# Recognition of HypA by a helical minibinder

The target was the bacterial hydrogenase maturation factor HypA: MHETGIAAEILDIAEREAARRGAASIAAISIQVGDLSGVVAEALEFAFEALAAGTPAAGTRLNIQKIPVRARCPHCRSEVLPGHDLVLWCPDCGLPLDVIAGRELQVQSLELVEAQ

The starting design was a 93-residue minibinder: SGGGSLSPAELFAEFLRIRKLLEEEFEKRMGDAEEITPEDVMYFLNFIYYHLDQLGVTDADEAQLKRVIFAELKKRIKEFVKEQKAKKAAKAQ

Here is the predicted structure of the unmutated complex.
Amino acid sequence: MHETGIAAEILDIAEREAARRGAASIAAISIQVGDLSGVVAEALEFAFEALAAGTPAAGTRLNIQKIPVRARCPHCRSEVLPGHDLVLWCPDCGLPLDVIAGRELQVQSLELVEAQ
Amino acid sequence: SGGGSLSPAELFAEFLRIRKLLEEEFEKRMGDAEEITPEDVMYFLNFIYYHLDQLGVTDADEAQLKRVIFAELKKRIKEFVKEQKAKKAAKAQ
């Protein structure tokens, strides 16, 4: 997984939205990155900073909200926190858990700077 | 094969190997430089990805290695910027 492709997509989304709204620049982009997304926040920050240079997004803050794994047993219907080893089977019945959070990879919001 | 999991010792060995390669490449590229540019950052990103892609490890092991290796790059860039700032301050005296 190369975070450069993801950073390029984020930048494209942000630039299109800024242009649509007539913004002077982009102050911040907030994204959600789940623990199960395969994306490493540190690598994404580096890739974004490098790709944003020389664009209207230069100097834009990239706010990454890390979303922990949350899962629910489909039989017991209870929420199970997988812990640090990320075991995704129900401890009571052994069925695979339904992941209800932790796979996010999405732009949550943009903070734009209005033209004066 | 489908990218077997590395033991903790094997992951640590791969981290140390890539860290050493990155340290050497940083000095090679930045030894005479007065500043670091976006092109330099992109160069180091691609250098790290090249060496990670060669390992053929699981996605989980790759993510763990990325986390620690990019932390090392961040640390080294901060050190480089601090070094250049100190050189400029000494020269102004």

The site on HypA comprised the N-terminal residues, a helical face bearing A43, F46, A47, A50 and L51, and nearby loops. Binder helices 2 and 3 lay against it, surrounding the target's F46 with V41, L45, F70, L73, K74 and I77, while binder Y49, D53, E62 and K66 made polar contacts at the N-terminus. All structures and outcomes here were computed, with effects judged at the predicted interface rather than measured. Each step altered the best design so far, called the parent.

## Step 1. Y49→W/K74→R

Binder Y49 packed against target H2 and hydrogen-bonded to E3, while binder K74 lay against target F46. Predicted binding of the variant was severely impaired. No reliable pose emerged, so its contacts were unknown. The indole or the guanidinium may have been too bulky, but their effects could not be separated.

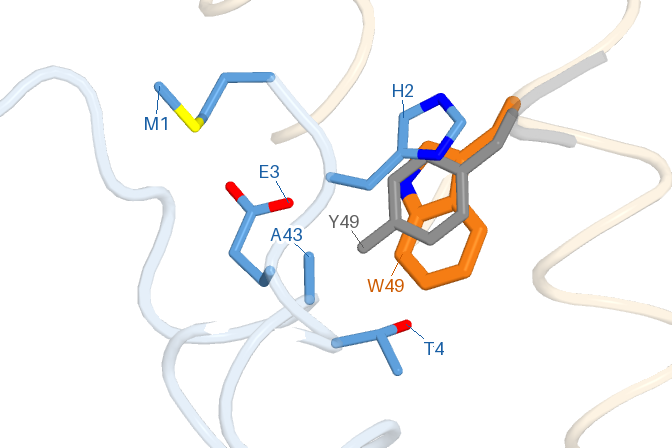
Y49→W near target H2, E3 and T4, with the old side chain gray, the new one orange and target residues blue. Dashes in these pictures mark polar contacts in a single prediction; a bond that most other predictions lack is treated as absent in the text.

## Step 2. L45→V/F70→V

Binder L45 touched target F46 and A47, and binder F70 touched A43 and F46. Modelled recognition of HypA was poorer than in the parent, and the variant could not be placed with confidence. Valine is short and favors helices less than leucine does, so either substitution may have loosened the packing around F46.

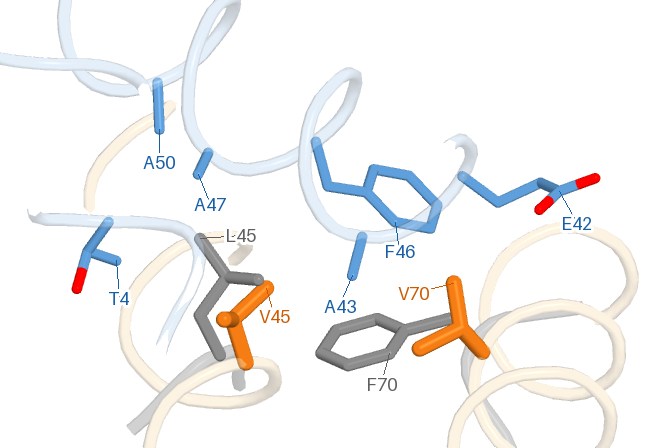
L45→V and F70→V beside target A43, F46 and A47.

## Step 3. Y49→F/I69→V/F70→L

Binder Y49 bonded to target E3, I69 had no lasting target contact, and F70 rested on A43 and F46. With these substitutions, the predicted complex appeared about as stable as the parent's.

F49 packed against target H2 and T4, L70 against E42, A43 and F46, and V69 remained uninvolved. Binder L45 and N46 also reached T4. However, the hydrogen bonds at position 49 disappeared, as did the bond from binder K66 to target M1 and the contact of binder L73 with F46. Gains and losses apparently balanced, and the parent was retained.

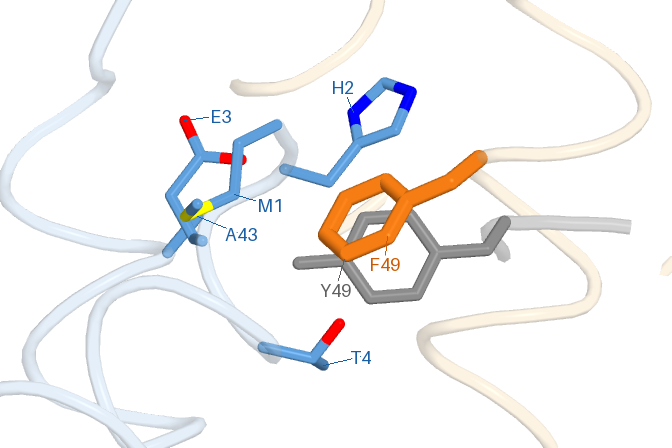
Y49→F beside target H2, E3 and T4.

## Step 4. P38→S/D59→L/F70→L

Binder P38 rested against target A53, D59 made no persistent contact, and F70 lay on A43 and F46. Binding was predicted to improve, and this variant became the parent.

Binder S38 hydrogen-bonded to the backbone of target A50, which proline's side chain cannot do. L59 grazed target G38, and L70 covered E42, A43 and F46. Binder L45 and Y49 engaged T4, although L73 left F46. Since F70→L had also appeared in the neutral step 3, the serine or L59 may have supplied the advantage, but neither was tested alone.

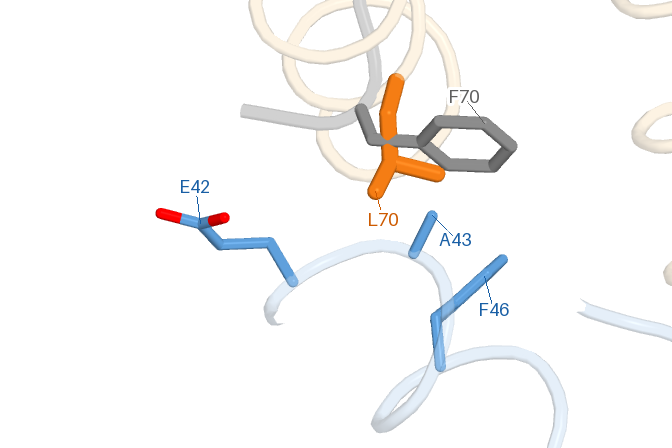
F70→L against target E42, A43 and F46.

## Step 5. Y49→L/D53→N

Binder Y49 now packed against target H2 and T4 and hydrogen-bonded to E3 and T4, while binder D53 bonded to H2. Predicted recognition fell below that of the parent. L49 kept only H2, N53 scarcely reached it, and binder K66 lost its bond to M1. Binder N46 gained packing on T4, but the hold on the target's N-terminus probably weakened overall.

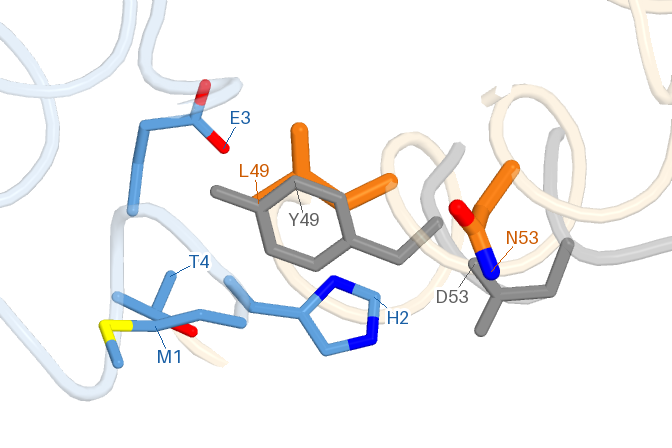
Y49→L and D53→N near target M1, H2, E3 and T4.

## Step 6. A60→G/E62→Y/K74→D

Binder A60 and E62 only brushed target H84 and M1, respectively, whereas K74 packed against F46. The modelled complex appeared far less stable than the parent's and had no dependable pose. Aspartate lacks the long aliphatic stem that lysine can lay on an aromatic ring, and glycine tends to destabilize helices. Either could have contributed, as could the tyrosine.

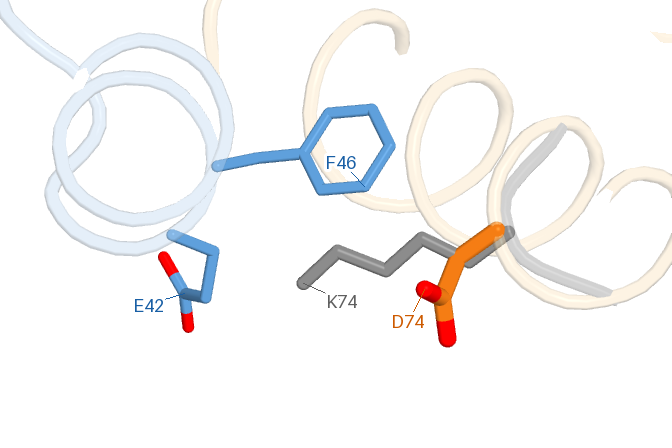
K74→D near target E42 and F46, with the variant laid onto the parent's pose.

## Step 7. A60→G/L70→G

Binder A60 lay at the margin by target H84, and L70 sat centrally on E42, A43 and F46. Computed binding was greatly impaired, and the variant's placement was uncertain. The glycines probably made helix 3 more flexible while stripping away a central hydrophobic contact.

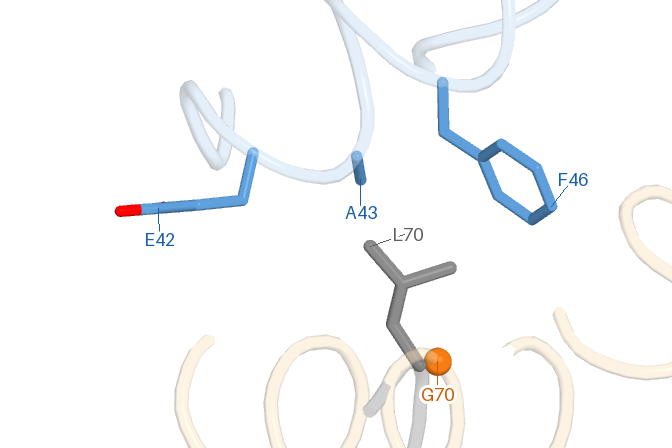
L70→G beside target E42, A43 and F46.

## Step 8. Y49→Q/A60→T

Binder Y49 spanned target H2, E3 and T4, while A60 just reached H84. Predicted recognition was about equal to that of the parent, which was kept. Q49 packed only against H2, but T60 made fuller contact with target H84. That gain may have offset the loss; in this combination, at least, position 49 did not need a ring.

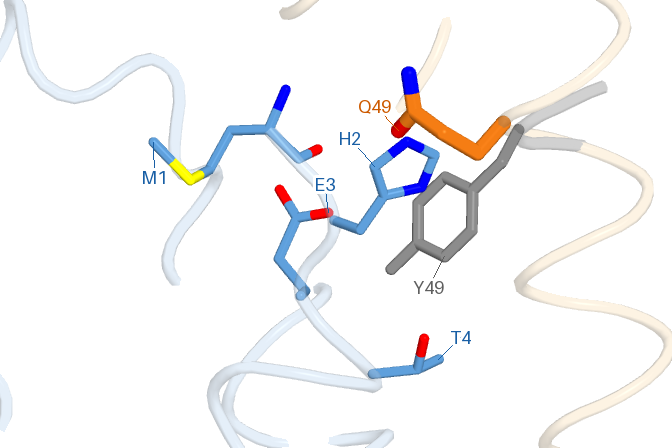
Y49→Q near target H2, E3 and T4.

## Step 9. N46→P/A60→V/L70→V

Binder N46 and A60 lightly touched target T4 and H84, respectively, and L70 packed against E42, A43 and F46. The computed complex appeared much less stable than the parent's, with no trustworthy pose. Proline lacks the amide hydrogen needed within a helix and may have distorted helix 2. Valine at 70 had also accompanied the decline in step 2, though again with other changes.

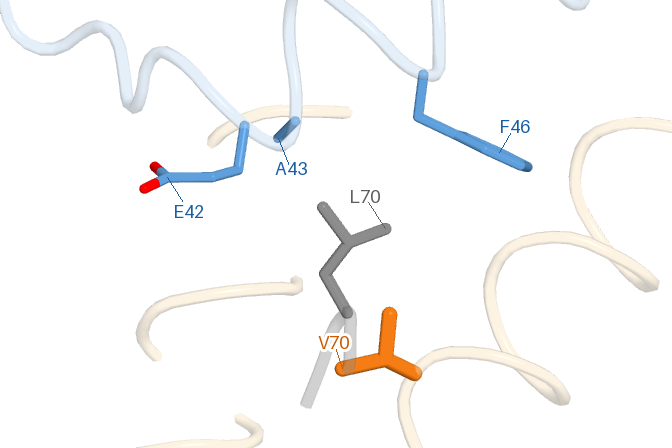
L70→V beside target E42, A43 and F46.

## Step 10. Y49→F/E62→R

Binder Y49 both packed and hydrogen-bonded at the target's N-terminus, where binder E62 grazed M1. Predicted binding was improved, and both substitutions were carried forward.

F49 packed across target H2, E3 and T4. Binder N46 settled against T4 and L59 against target L36, while K66 lost its bond to M1. R62 made no steady contact, though a positive charge might suit the neighborhood of target E3. The tyrosine hydroxyl seemed dispensable, but step 3 cautioned against crediting phenylalanine alone.

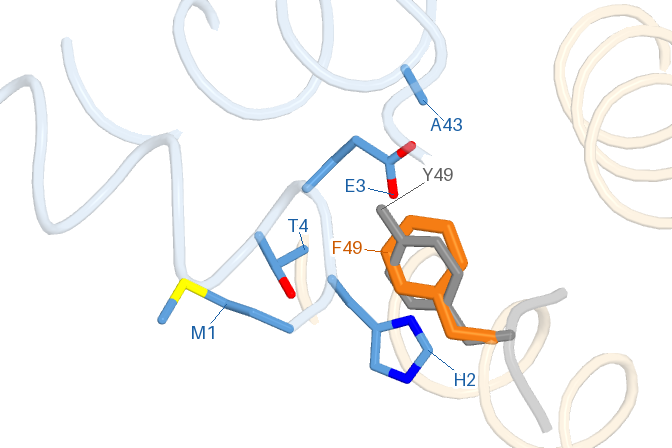
Y49→F against target H2, E3 and T4.

## Step 11. F49→A/L70→F

Binder F49 covered target H2, E3 and T4, and L70 covered E42, A43 and F46. Modelled recognition was far poorer than in the parent.

A49 reached only H2. F70 kept leucine's partners, and binder A60 gained target L86, but the salt bridge from binder R67 to target E42 was lost. Alanine probably left the N-terminus underpacked, and the larger ring at 70 may have disturbed the ion pair.

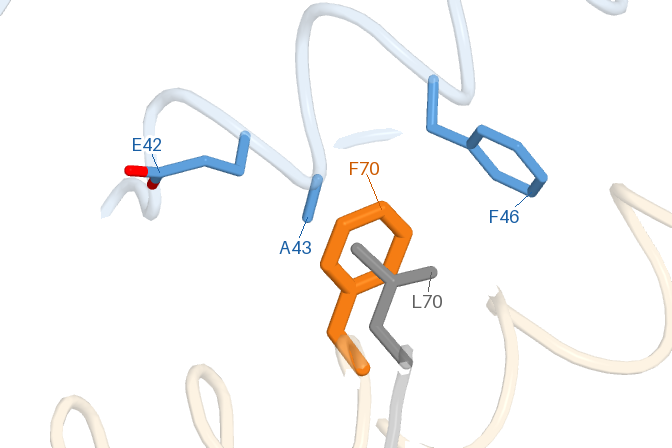
L70→F against target E42, A43 and F46.

## Step 12. D61→Q/R76→E

Neither D61 nor R76, both in binder helix 3, touched HypA consistently. The predicted complex appeared more stable than the parent's, and the variant replaced it. The new side chains also stayed clear of the target, although binder L59 gained contact with target L86. Any benefit was presumably indirect, perhaps through helix stability or charge distribution.

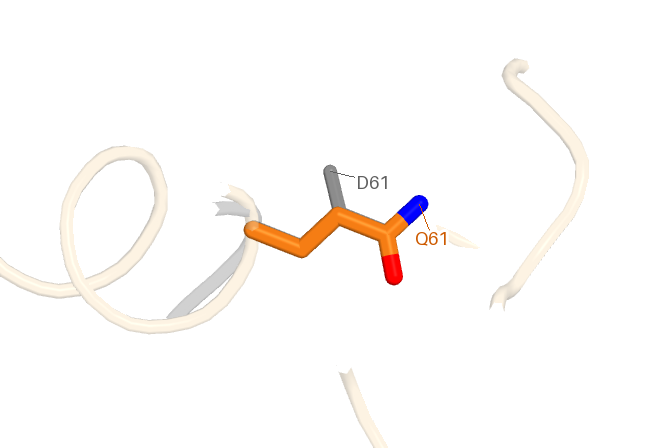
D61→Q, with no target residue close enough to be drawn.

## Step 13. G4→A/F12→E/K82→E

Binder G4 in the N-terminal loop, F12 in helix 1 and K82 in helix 3 all lacked regular target contacts. Computed binding was improved, making this variant the parent. None of the replacements engaged HypA, and the only addition was packing of binder L59 against target G38. The contacts did little to explain the gain.

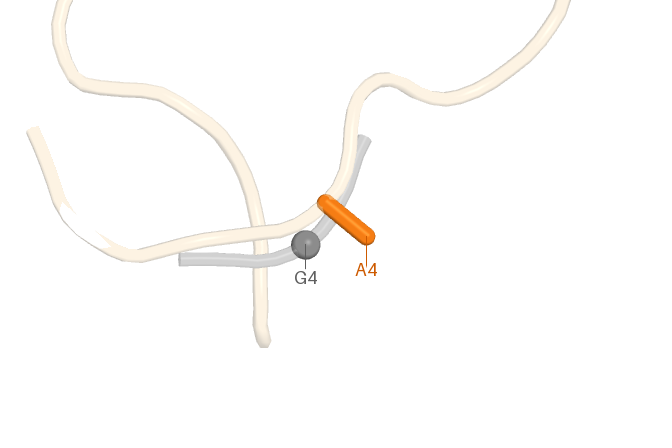
G4→A, with no target residue near enough to be shown.

## Step 14. S38→M/R67→W

Binder S38 hydrogen-bonded to the backbone of target A50, while binder R67 packed against V40 and formed a salt bridge with E42. Predicted recognition was much poorer than in the parent.

M38 packed against target A50 and L51, W67 lay against E42, and binder M42 lost target A47. Hydrophobic bulk apparently could not replace the hydrogen bond and ion pair, though the cost of each was unresolved.

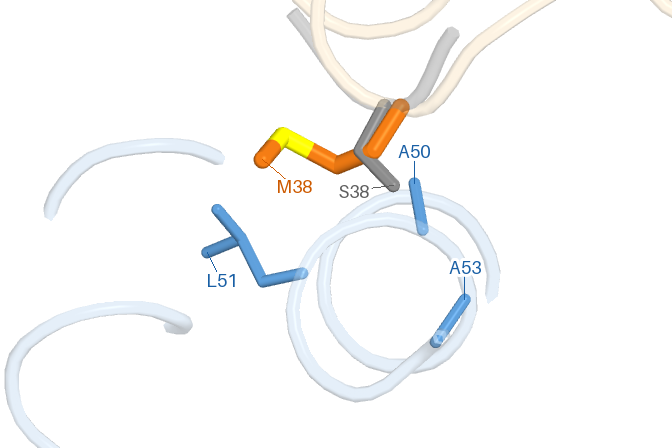
S38→M near target A50, L51 and A53.

## Step 15. F49→Y/L59→D

Binder F49 lay on target H2, E3 and T4, and L59 on target L36 and G38. With both starting residues restored, the modelled complex appeared far less stable than the parent's.

The binder adopted a different pose, with Y49 hydrogen-bonded to target E42 and D59 making no sustained contact. Aspartate would poorly suit a nonpolar patch near target D35. Yet the starting design had held the original pose with both residues, so the effect probably depended on the intervening substitutions.

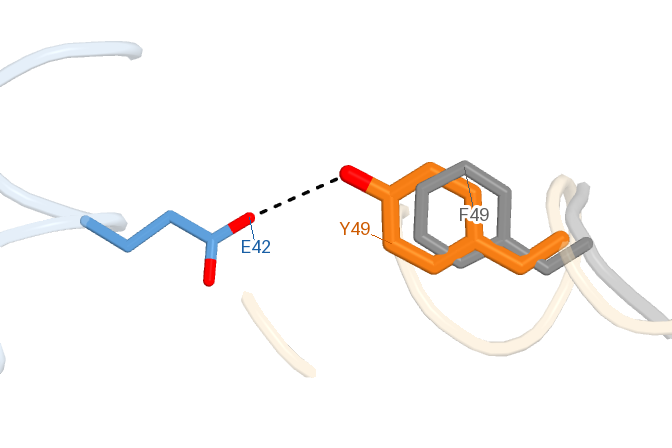
F49→Y near target E42, with the old binder laid onto the new pose.

## Step 16. L59→F/K66→H

Binder L59 packed against target L36 and G38. Binder K66 packed against E3 and V40, formed a salt bridge with E3 and hydrogen-bonded to the backbone of G38. Predicted binding was severely impaired.

F59 lay on target G38, V39 and V40, and H66 on V40 and A43. Binder R62 took over lysine's polar interactions, but F49 lost E3 and T4, and D53 lost its bond to H2. The two new rings may have shifted the binder away from the N-terminus.

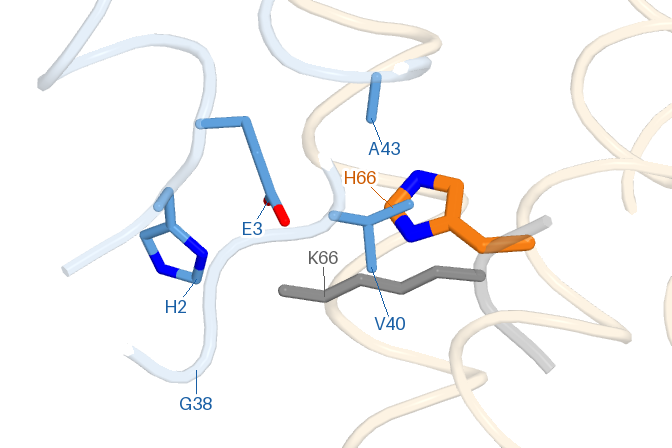
K66→H near target E3, G38, V40 and A43.

## The resulting design

The best design came from step 13 and combined the substitutions of steps 4, 10, 12 and 13. Its interface was modelled with confidence, and its predicted binding was far better than that of the starting design.

Its sequence was: SGGASLSPAELEAEFLRIRKLLEEEFEKRMGDAEEITSEDVMYFLNFIFYHLDQLGVTLAQRAQLKRVILAELKKEIKEFVEEQKAKKAAKAQ

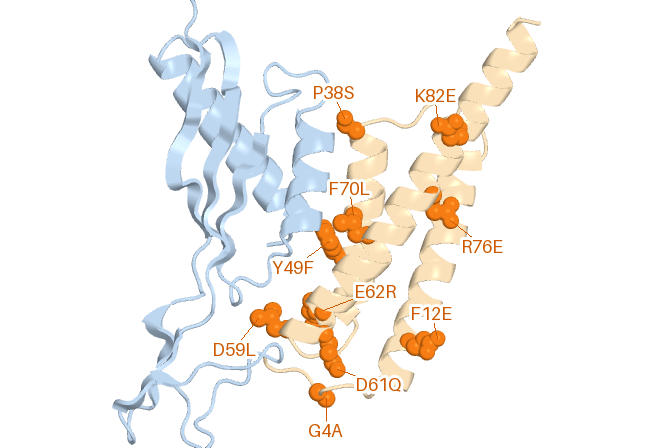
The final complex, with HypA pale blue, the binder pale orange and side chains differing from the start as orange spheres.

## What HypA favored

The predictions favored a hydrophobic core over target F46 and its helical neighbors, supplied by binder V41, M42, L45, L70, I77 and the stem of K74. At the target's N-terminus they favored phenylalanine at binder position 49, flanked by N46 and D53 bonding to T4 and H2. Long cationic side chains at binder positions 66 and 67 paired with target E3 and E42. At the edges, binder S38 offered a small hydrogen-bond donor to the A50 backbone, and L59 a nonpolar partner for target L36 and G38.

Because substitutions always came in groups, the cautions were inferences. The models disfavored variants that put glycine or proline into the contact helices, shrank position 70 below leucine, placed alanine or tryptophan at 49, replaced K74, restored aspartate at 59, or exchanged the cations at 66 and 67 for rings.